# Tuning a nanobody against SdhE

SdhE is a small assembly factor from Gammaproteobacteria that helps attach the FAD cofactor to succinate dehydrogenase. The site explored here was mostly helical, and the binder was a 121-residue nanobody.

Target sequence: MTPEEKKRRLVWQCRRGLKETDVVLNAYLDEHFLTATAEHQALFERLLACQDADMFEWFTGRTVPDDRELDAFVRHMLALLGRKD

Starting nanobody: EVQLVESGGGVVQPGGSLRLSCAASGFTVSRSFLYWYRQAAGIERELIARILFSGSTKYVDSVKGRFTISRDNSENTMYLQMNSLRAEDTGLYYCAALYINRALPRLHSYWGQGTLVTVSS

Folding the sequences together gives this model.
């Protein structure tokens, strides 16, 4: 499966309704997924398997993922999507 | 203090047009992901359009080709141009913003109070 075909499939998994997590996940998928490493692509897919409420807490900094690799990926993803002034 | 204030809602006939505005204060729209939700009676809020700080836009299928999201960085305002309105577009329209500071990466989200759009014959 090409990265482009995988991206098209993941669009369905990023349609989670009217939540801030959907915007973040779709922004990463649209802007960074195809140029990410295979390891980061796999971590993004792991993130999509998590509950929306957990992701929202992780994205807002209320809690962090227990898994260290996932924690590092969430921080990396948000930094890529954020703006430094 | 951060505020989002929607305006431009009203009553319009099917096939008509409205332009919604979402004025921001306390943060910069050019550094935010911006989006519109709508909520019809008895239904959960539906994300209908978003614009990233890159300018990339996305729409739900039911509004593609009819609605256009945009922003004016000099006025610190987001817009939703709604054309070819239908009865099913009736609802409360909310603007929202999502901000991430890269140096301390965490998500901040802000919501407006909503503006009512009624499409009726």
């Amino acid at each position: 499966m090409t990265p482009e075909e995988k991206k098209r499939r993941l669009v369905w998994q990023c349609r989670r309704g009217l939540k801030e997590t959907d915007v973040v996940l779709n922004a990463y998928l649209d802007e960074h997924f195809l140029t990410a490493t295979a390891e980061h692509q796999a971590l993004f897919e792991r993130l999509l398997a998590c509950q929306d409420a957990d992701m929202f807490e992780w994205f807002t900094g209320r809690t962090v993922p227990d898994d260290r690799e996932l924690d590092a990926f969430v921080r990396h993803m948000l930094a890529l999507l954020g703006r430094k002034d | 203090e951060v505020q989002l204030v929607e305006s431009g809602g009203g009553v319009v006939q099917p096939g008509g047009s409205l332009r919604l505005s979402c004025a921001a204060s306390g943060f910069t729209v050019s550094r935010s992901f911006l989006y519109w939700y709508r909520q019809a009676a008895g239904i959960e809020r539906e994300l209908i359009a978003r614009i990233l700080f890159s300018g990339s836009t996305k729409y739900v299928d039911s509004v593609k080709g009819r609605f256009t999201i945009s922003r004016d960085n000099s006025e610190n305002t987001m817009y939703l141009q709604m054309n070819s309105l239908r009865a099913e577009d009736t609802g409360l329209y909310y603007c929202a913003a999502l901000y991430i500071n890269r140096a301390l990466p965490r998500l901040h989200s802000y919501w407006g109070q909503g503006t009512l759009v009624t499409v009726s014959s």

The site spanned three stretches of SdhE: K19 to H32, mixing hydrophobic and charged side chains; F59 to G61; and R75 to K84, where a helix ran into the tail. Numbering is sequential along each chain, with no antibody scheme applied.

All structures and outcomes were computed, and none was confirmed by experiment. Each trial made replacements in the parent, the best nanobody so far, and was compared with it.

## The binding loops and the target's helices

Trial 1 introduced S54K and I100L, and the predicted verdict was impaired binding. In the parent, S54 hydrogen-bonded to target E31, while I100 rested against target L78, L81 and G82. The variant could not be placed reliably, so neither replacement could be singled out.

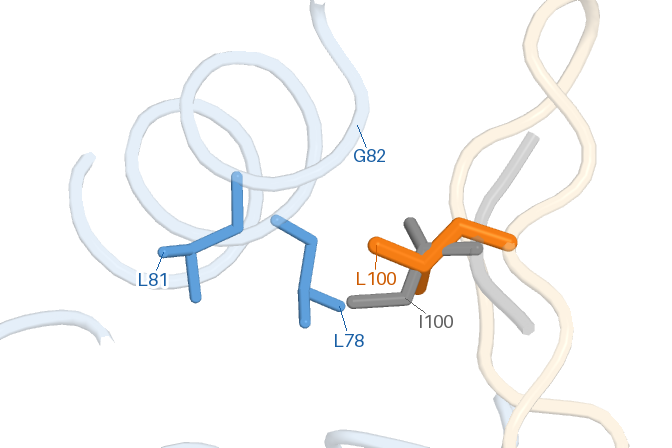
I100L beside target L78, L81 and G82, with the old side chain gray, the new one orange and target residues blue. Each close-up shows one of several predicted models, with close polar atoms joined by dashes; some don't hold up in repeat predictions, and the text doesn't count them.

Trial 2 made L98V, and predicted binding weakened relative to the parent. The leucine had touched target E20 and V23. Valine is one carbon shorter and may have fallen short of them, though no dependable structure emerged to show it.

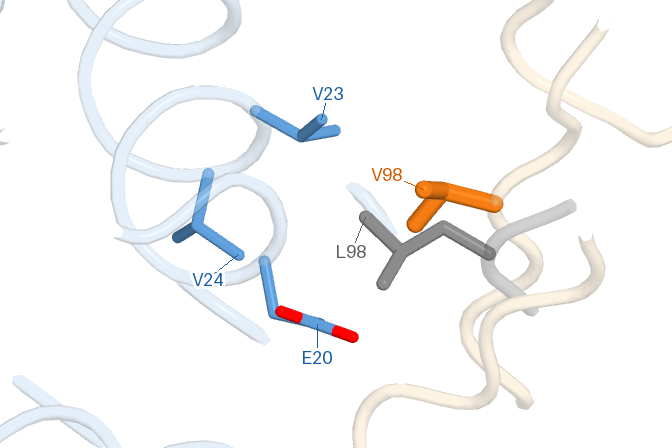
L98V with target E20, V23 and V24.

Trial 3's variant, with R31S, L52Y, F53I and K58S, seemed about as good a binder as the parent when modelled. Binder Y52 added a hydrogen bond to target D30, and I53 met target K84. Salt bridges disappeared between binder R31 and target D85, and from binder R50 and K58 to target D30. Gains and losses may have cancelled, and the parent was retained.

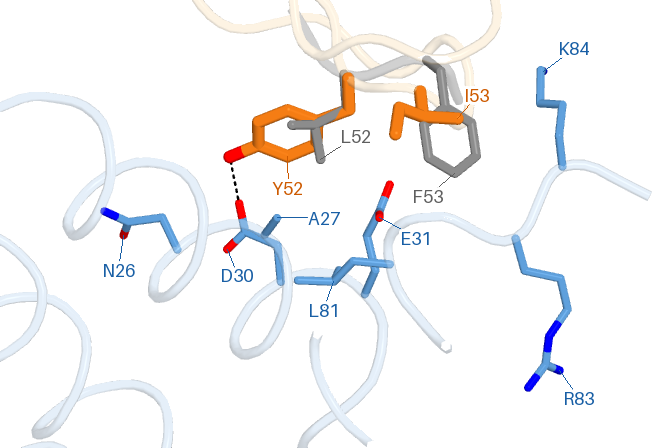
L52Y and F53I near target D30, E31, L81 and K84.

Predicted affinity following F53M, S56P, K58I and I100Y, in trial 4, turned out lower. Isoleucine could not reproduce binder K58's polar bonds to target N26 and D30, and tyrosine may have crowded the helix around target L81. Without a credible bound structure, both explanations remained guesses.

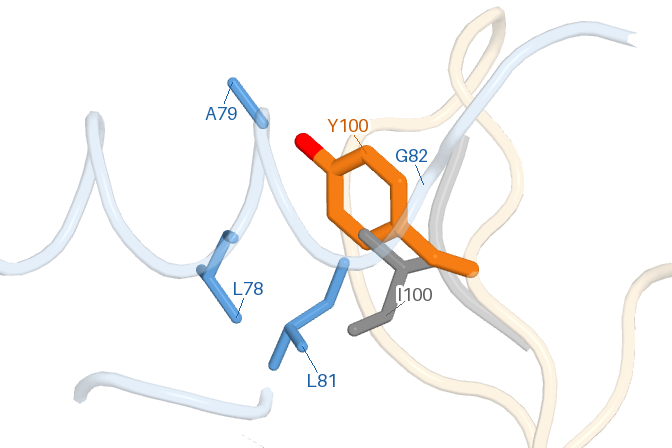
I100Y with target L78, A79, L81 and G82.

For F33I and L107I in trial 5, the model reported greatly improved binding. Binder I33 touched only target V23, where phenylalanine had also reached A27 and L81. Binder I107 kept the backbone hydrogen bond to target F59 and added contact with E20, while nearby L104 and P105 of the binder engaged target R75. CDR3 may have settled more snugly, though the credit could not be divided. This became the parent.

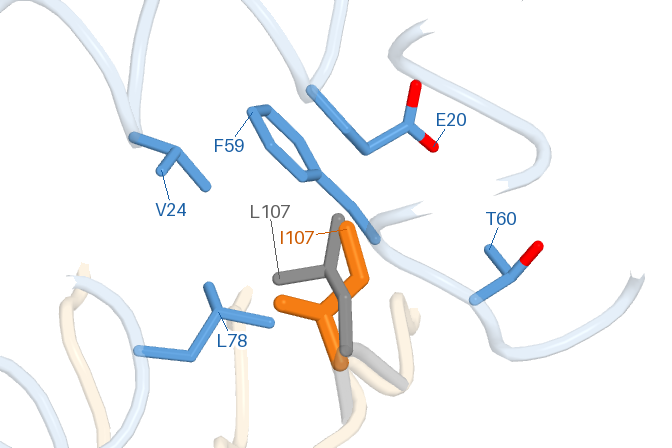
L107I among target E20, V24, F59 and T60.

## Around the acidic pair, D30 and E31

With R31S, Y35T, S54Y and R102L introduced in trial 6, the computed verdict was improved binding. Binder Y54 hydrogen-bonded to target E31 and H32, where serine had only grazed E31, and binder R50 gained a salt bridge to E31. T35 and L102 preserved their predecessors' packing. The richer polar network plausibly helped, and all four replacements were carried forward.

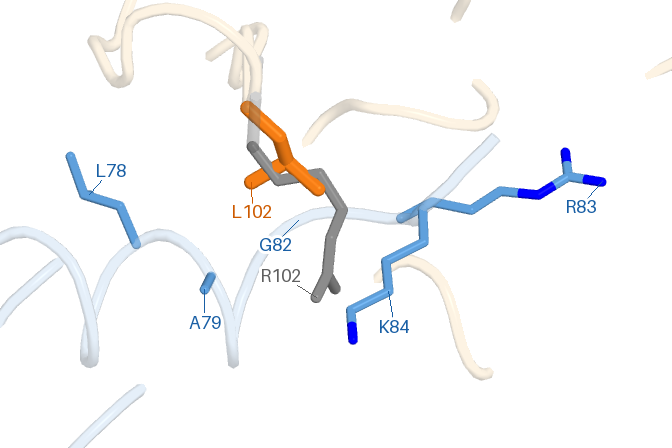
R102L near target A79, G82 and K84.

Trial 7 combined L52Y, Y54S, K58S and L104R, and the prediction was for much weaker binding than the parent's. Binder Y52 hydrogen-bonded to target D30, but the salt bridges from binder R50 and K58 vanished, as did position 104's backbone bond to target R75. A neutral hydroxyl may have been poor compensation, although trial 3 had tolerated similar losses at D30.

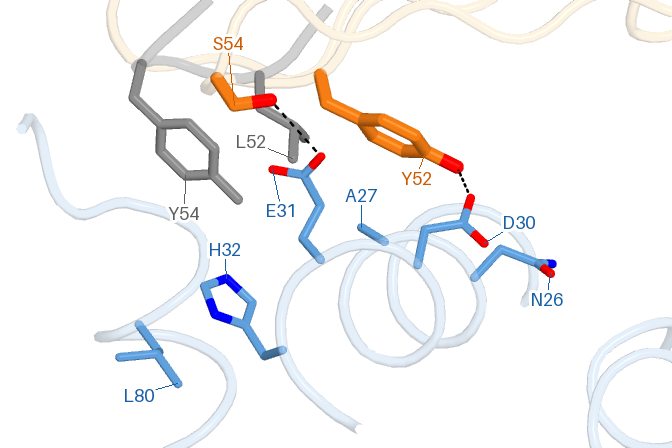
L52Y and Y54S with target A27, D30, E31 and H32.

Modelled with the target, the K58Y variant of trial 8 appeared a far weaker binder. Lysine had paired with target D30, whereas tyrosine merely brushed target R15, and binder R50 lost its bridge to target E31. Positive charge facing the acidic pair seemed valuable, at least in this parent.

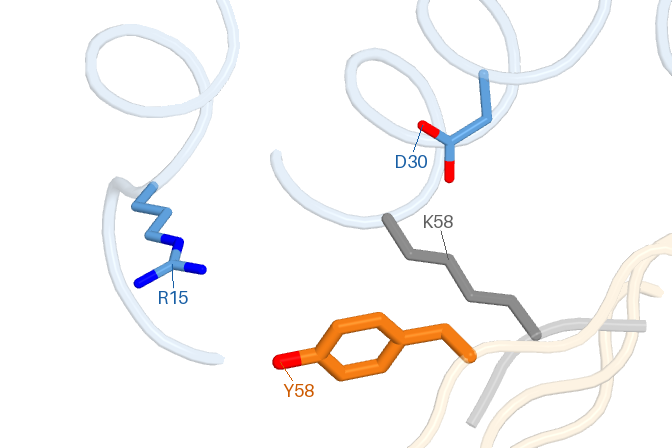
K58Y with target R15 and D30.

## The C-terminal helix and its neighbours

Computed affinity after P105L, in trial 9, came out lower. Leucine kept proline's contacts with target R75 and L78 and added A79, but binder Y54 let go of target H32, and binder L102 of target K84. Proline restricts the backbone, so its value may have lain in shaping CDR3.

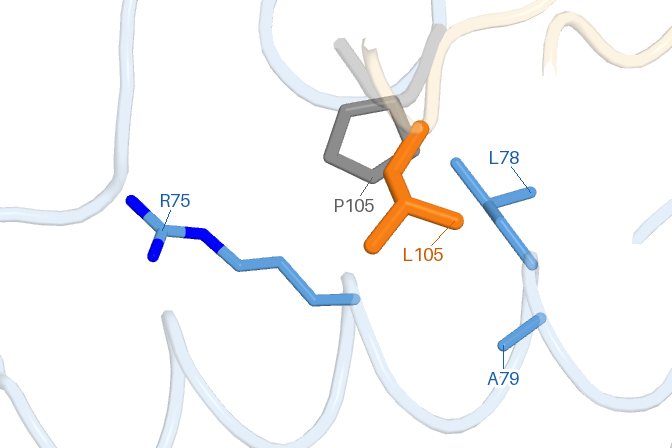
P105L against target R75, L78 and A79.

The model's answer for F53I in trial 10 was improved binding. Phenylalanine had lain against target L81, G82 and R83, while isoleucine met G82 and K84. A compact, branched side chain perhaps suited the end of the helix, but the contacts, which thinned elsewhere, did not explain the gain. F53I joined the parent.

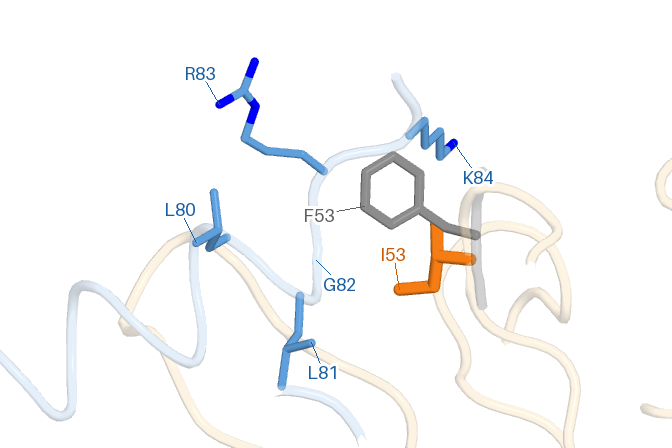
F53I alongside target L80 through K84.

When trial 11 introduced S30W, I53Y, L102Y and I107Y, the predicted verdict was severe impairment. The parent's S30, I53 and L102 had lined the target's C-terminal end, and I107 had sat on target F59 and T60. Four larger aromatic side chains may have overfilled the interface, and no convincing complex emerged.

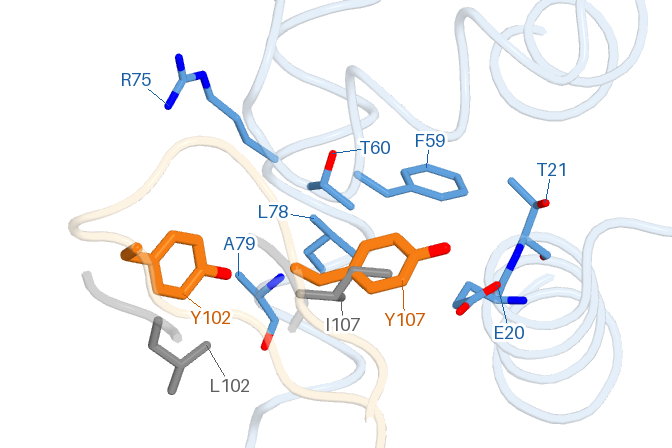
I107Y and L102Y overlaid on the parent's pose, near target F59, T60, L78 and A79.

## The helix from E20 to E31

Trial 12 tested L52Y alone, and modelled binding weakened relative to the parent. Tyrosine kept leucine's contacts with target A27 and E31 and hydrogen-bonded to D30, but binder R50 lost its salt bridge to that aspartate, as in trials 3 and 7. Contacts with target K19 and H32 also dropped away. The ring seemingly disturbed more than it supplied.

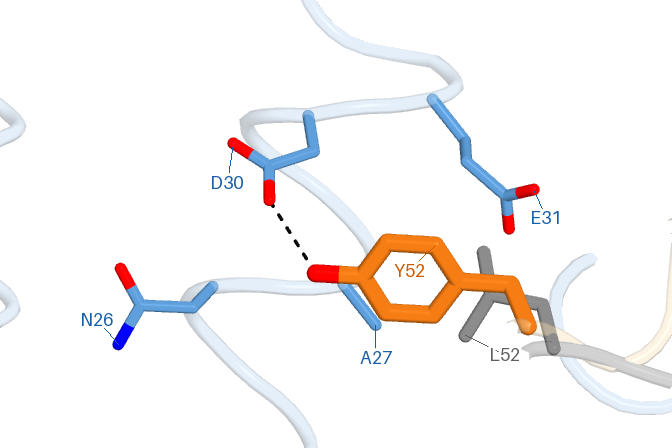
L52Y with target N26, A27, D30 and E31.

Trial 13's variant, carrying I33F, L52Y, S56R and Y99H, looked a much weaker binder in the model. Binder F33 regained target A27, and position 56 traded a hydrogen bond to target E31 for a salt bridge to D30, while binder R50 again lost its own. Position 99 made no lasting contact either way. L52Y probably contributed, perhaps compounded by the restored phenylalanine.

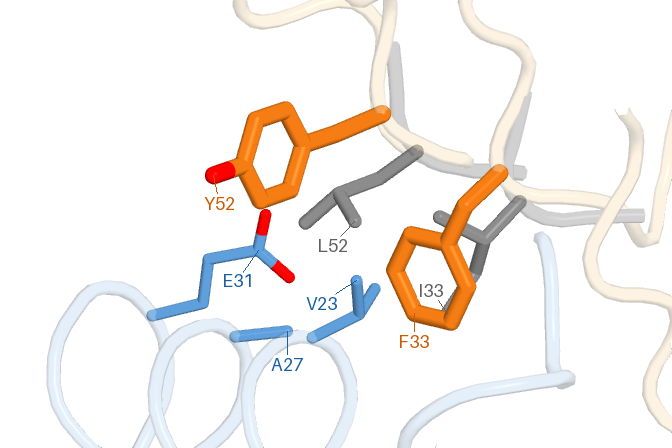
L52Y and I33F near target V23, A27 and E31.

Expected affinity following S109A, in trial 14, was essentially unchanged. Alanine still touched target E20 but could not hydrogen-bond to it, suggesting that serine's bond was worth little, as often happens where water can substitute. The parent kept S109.

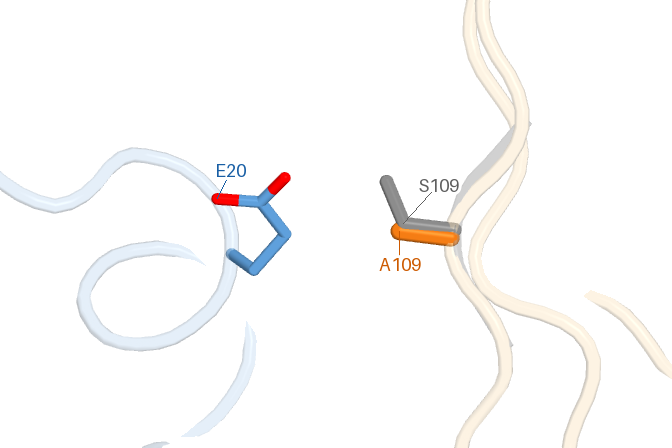
S109A beside target E20.

## The F59 patch and the tail

For S30Y, I53T, R106W and I107H in trial 15, the model returned greatly impaired binding. In the parent, R106 lay on target T60 and G61, I107 on F59 and T60, and S30 and I53 touched target K84. A polar ring at 107 may have fitted badly, but the variant's placement was too uncertain to tell.

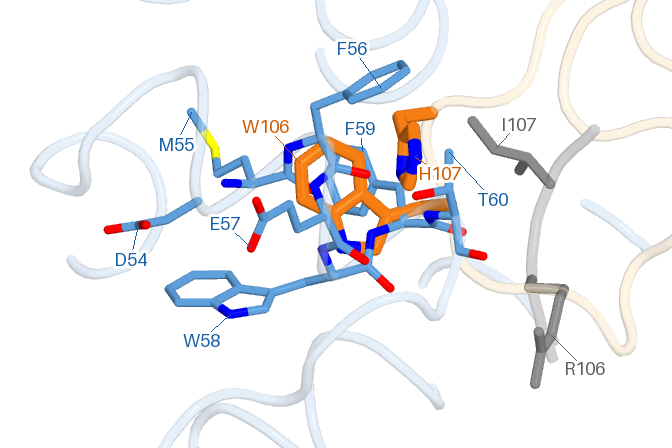
R106W and I107H overlaid on the parent's pose, with target D54 through T60.

Once L52Y, I53L, L102Y and I107Y were introduced in trial 16, the computed verdict was a large loss of binding. Tyrosines replaced aliphatic side chains that had touched all three stretches of the site, including target A27, A79 and F59. Excess bulk was a plausible cause, with no trustworthy structure to confirm it.

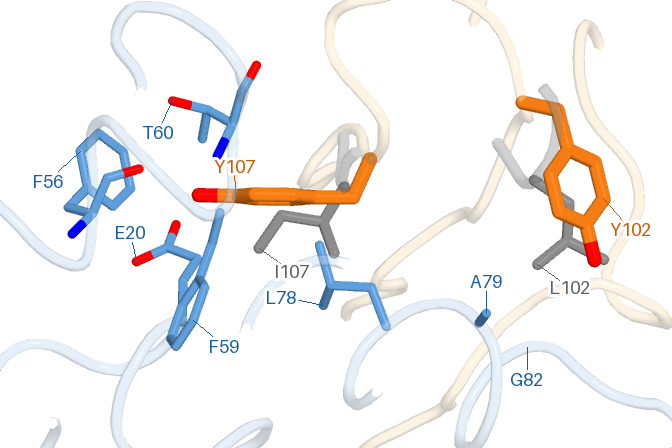
I107Y and L102Y overlaid on the parent's pose, near target F59, T60, A79 and G82.

Trial 17 paired S30E with I53W, and binding was predicted to weaken against the parent. Binder E30 formed a salt bridge with target R83, and W53 hydrogen-bonded to the backbone of target G82. Both positions gave up target K84, however, and binder L52 left target A27. The new bonds apparently did not repay that rearrangement.

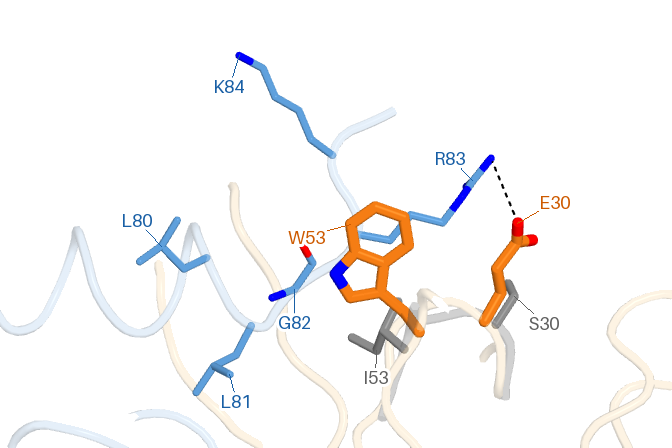
I53W and S30E with target G82, R83 and K84.

The I107Y variant of trial 18, modelled with SdhE, seemed a far weaker binder. Isoleucine had nestled against target F59 and T60 while its backbone bonded to F59, and with tyrosine no reliable binding arrangement was found. The ring was probably too large for so close an approach, which could by itself account for trials 11 and 16.

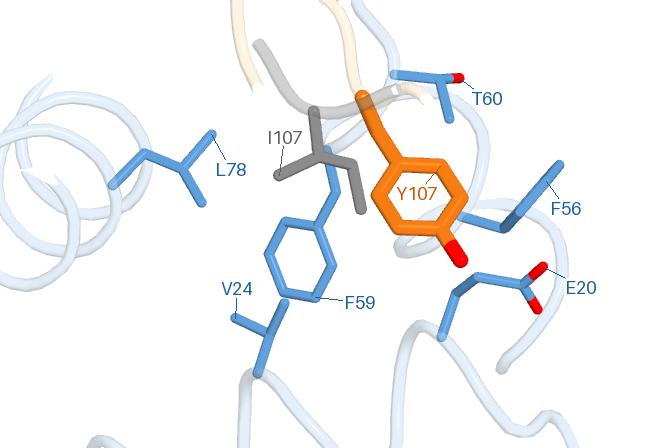
I107Y overlaid on the parent's pose, among target E20, V24, F59 and T60.

Predicted affinity following Y54S and R106G, in trial 19, stayed about level. Binder position 54 lost its contacts with target E31 and H32, and G106 only skimmed the patch where arginine had rested, while binder I107 gained target V24. Neither large side chain appeared essential, which cautioned against crediting Y54 for trial 6. The parent stood.

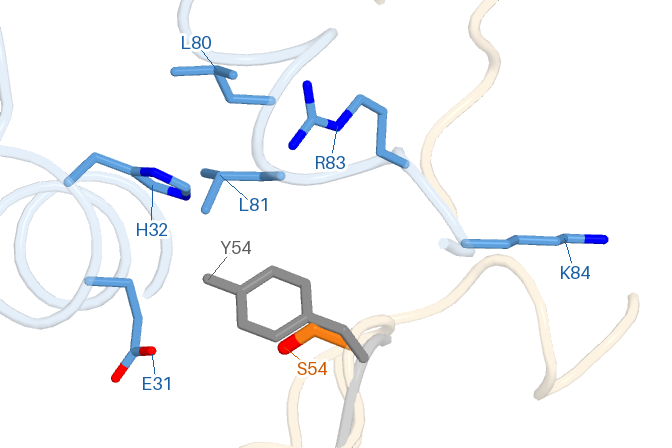
Y54S near target E31, H32 and R83.

## The whole interface

The best design came from trial 10 and was predicted to bind far better than the start. It carried R31S, F33I, Y35T, F53I, S54Y, R102L and L107I.

Its sequence: EVQLVESGGGVVQPGGSLRLSCAASGFTVSSSILTWYRQAAGIERELIARILIYGSTKYVDSVKGRFTISRDNSENTMYLQMNSLRAEDTGLYYCAALYINLALPRIHSYWGQGTLVTVSS

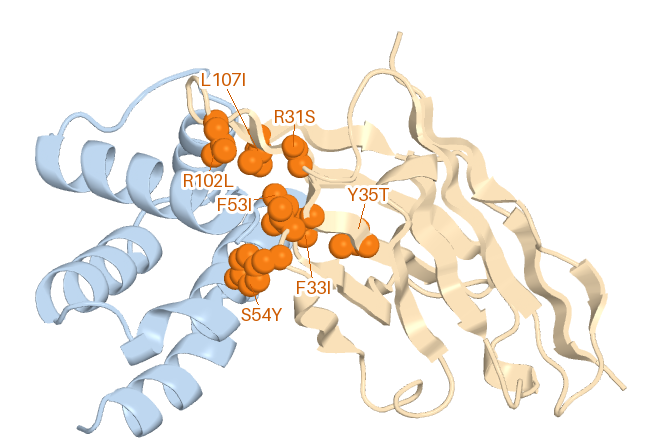
The final complex, with SdhE pale blue, the nanobody pale orange and side chains that differ from the start as orange spheres.

The predictions favored aliphatic side chains of closely matched size across the middle of the site. Binder I107 lay on target F59 and T60 with a backbone hydrogen bond, L98 and I33 covered target V23, and P105, I100 and L102 followed the C-terminal helix. At that helix's end, isoleucine was preferred to phenylalanine at binder position 53.

Opposite target D30 and E31, they favored positive charge from binder R50 and K58, with leucine beside them at 52. Binder positions 54, 106 and 109 tolerated smaller residues.

The replacements to avoid, by these predictions, were tyrosine at binder position 107 or 58 above all, then tyrosine at 52, valine at 98 and leucine at 105. Adding a hydrogen bond or salt bridge generally brought no predicted gain when it displaced existing contacts.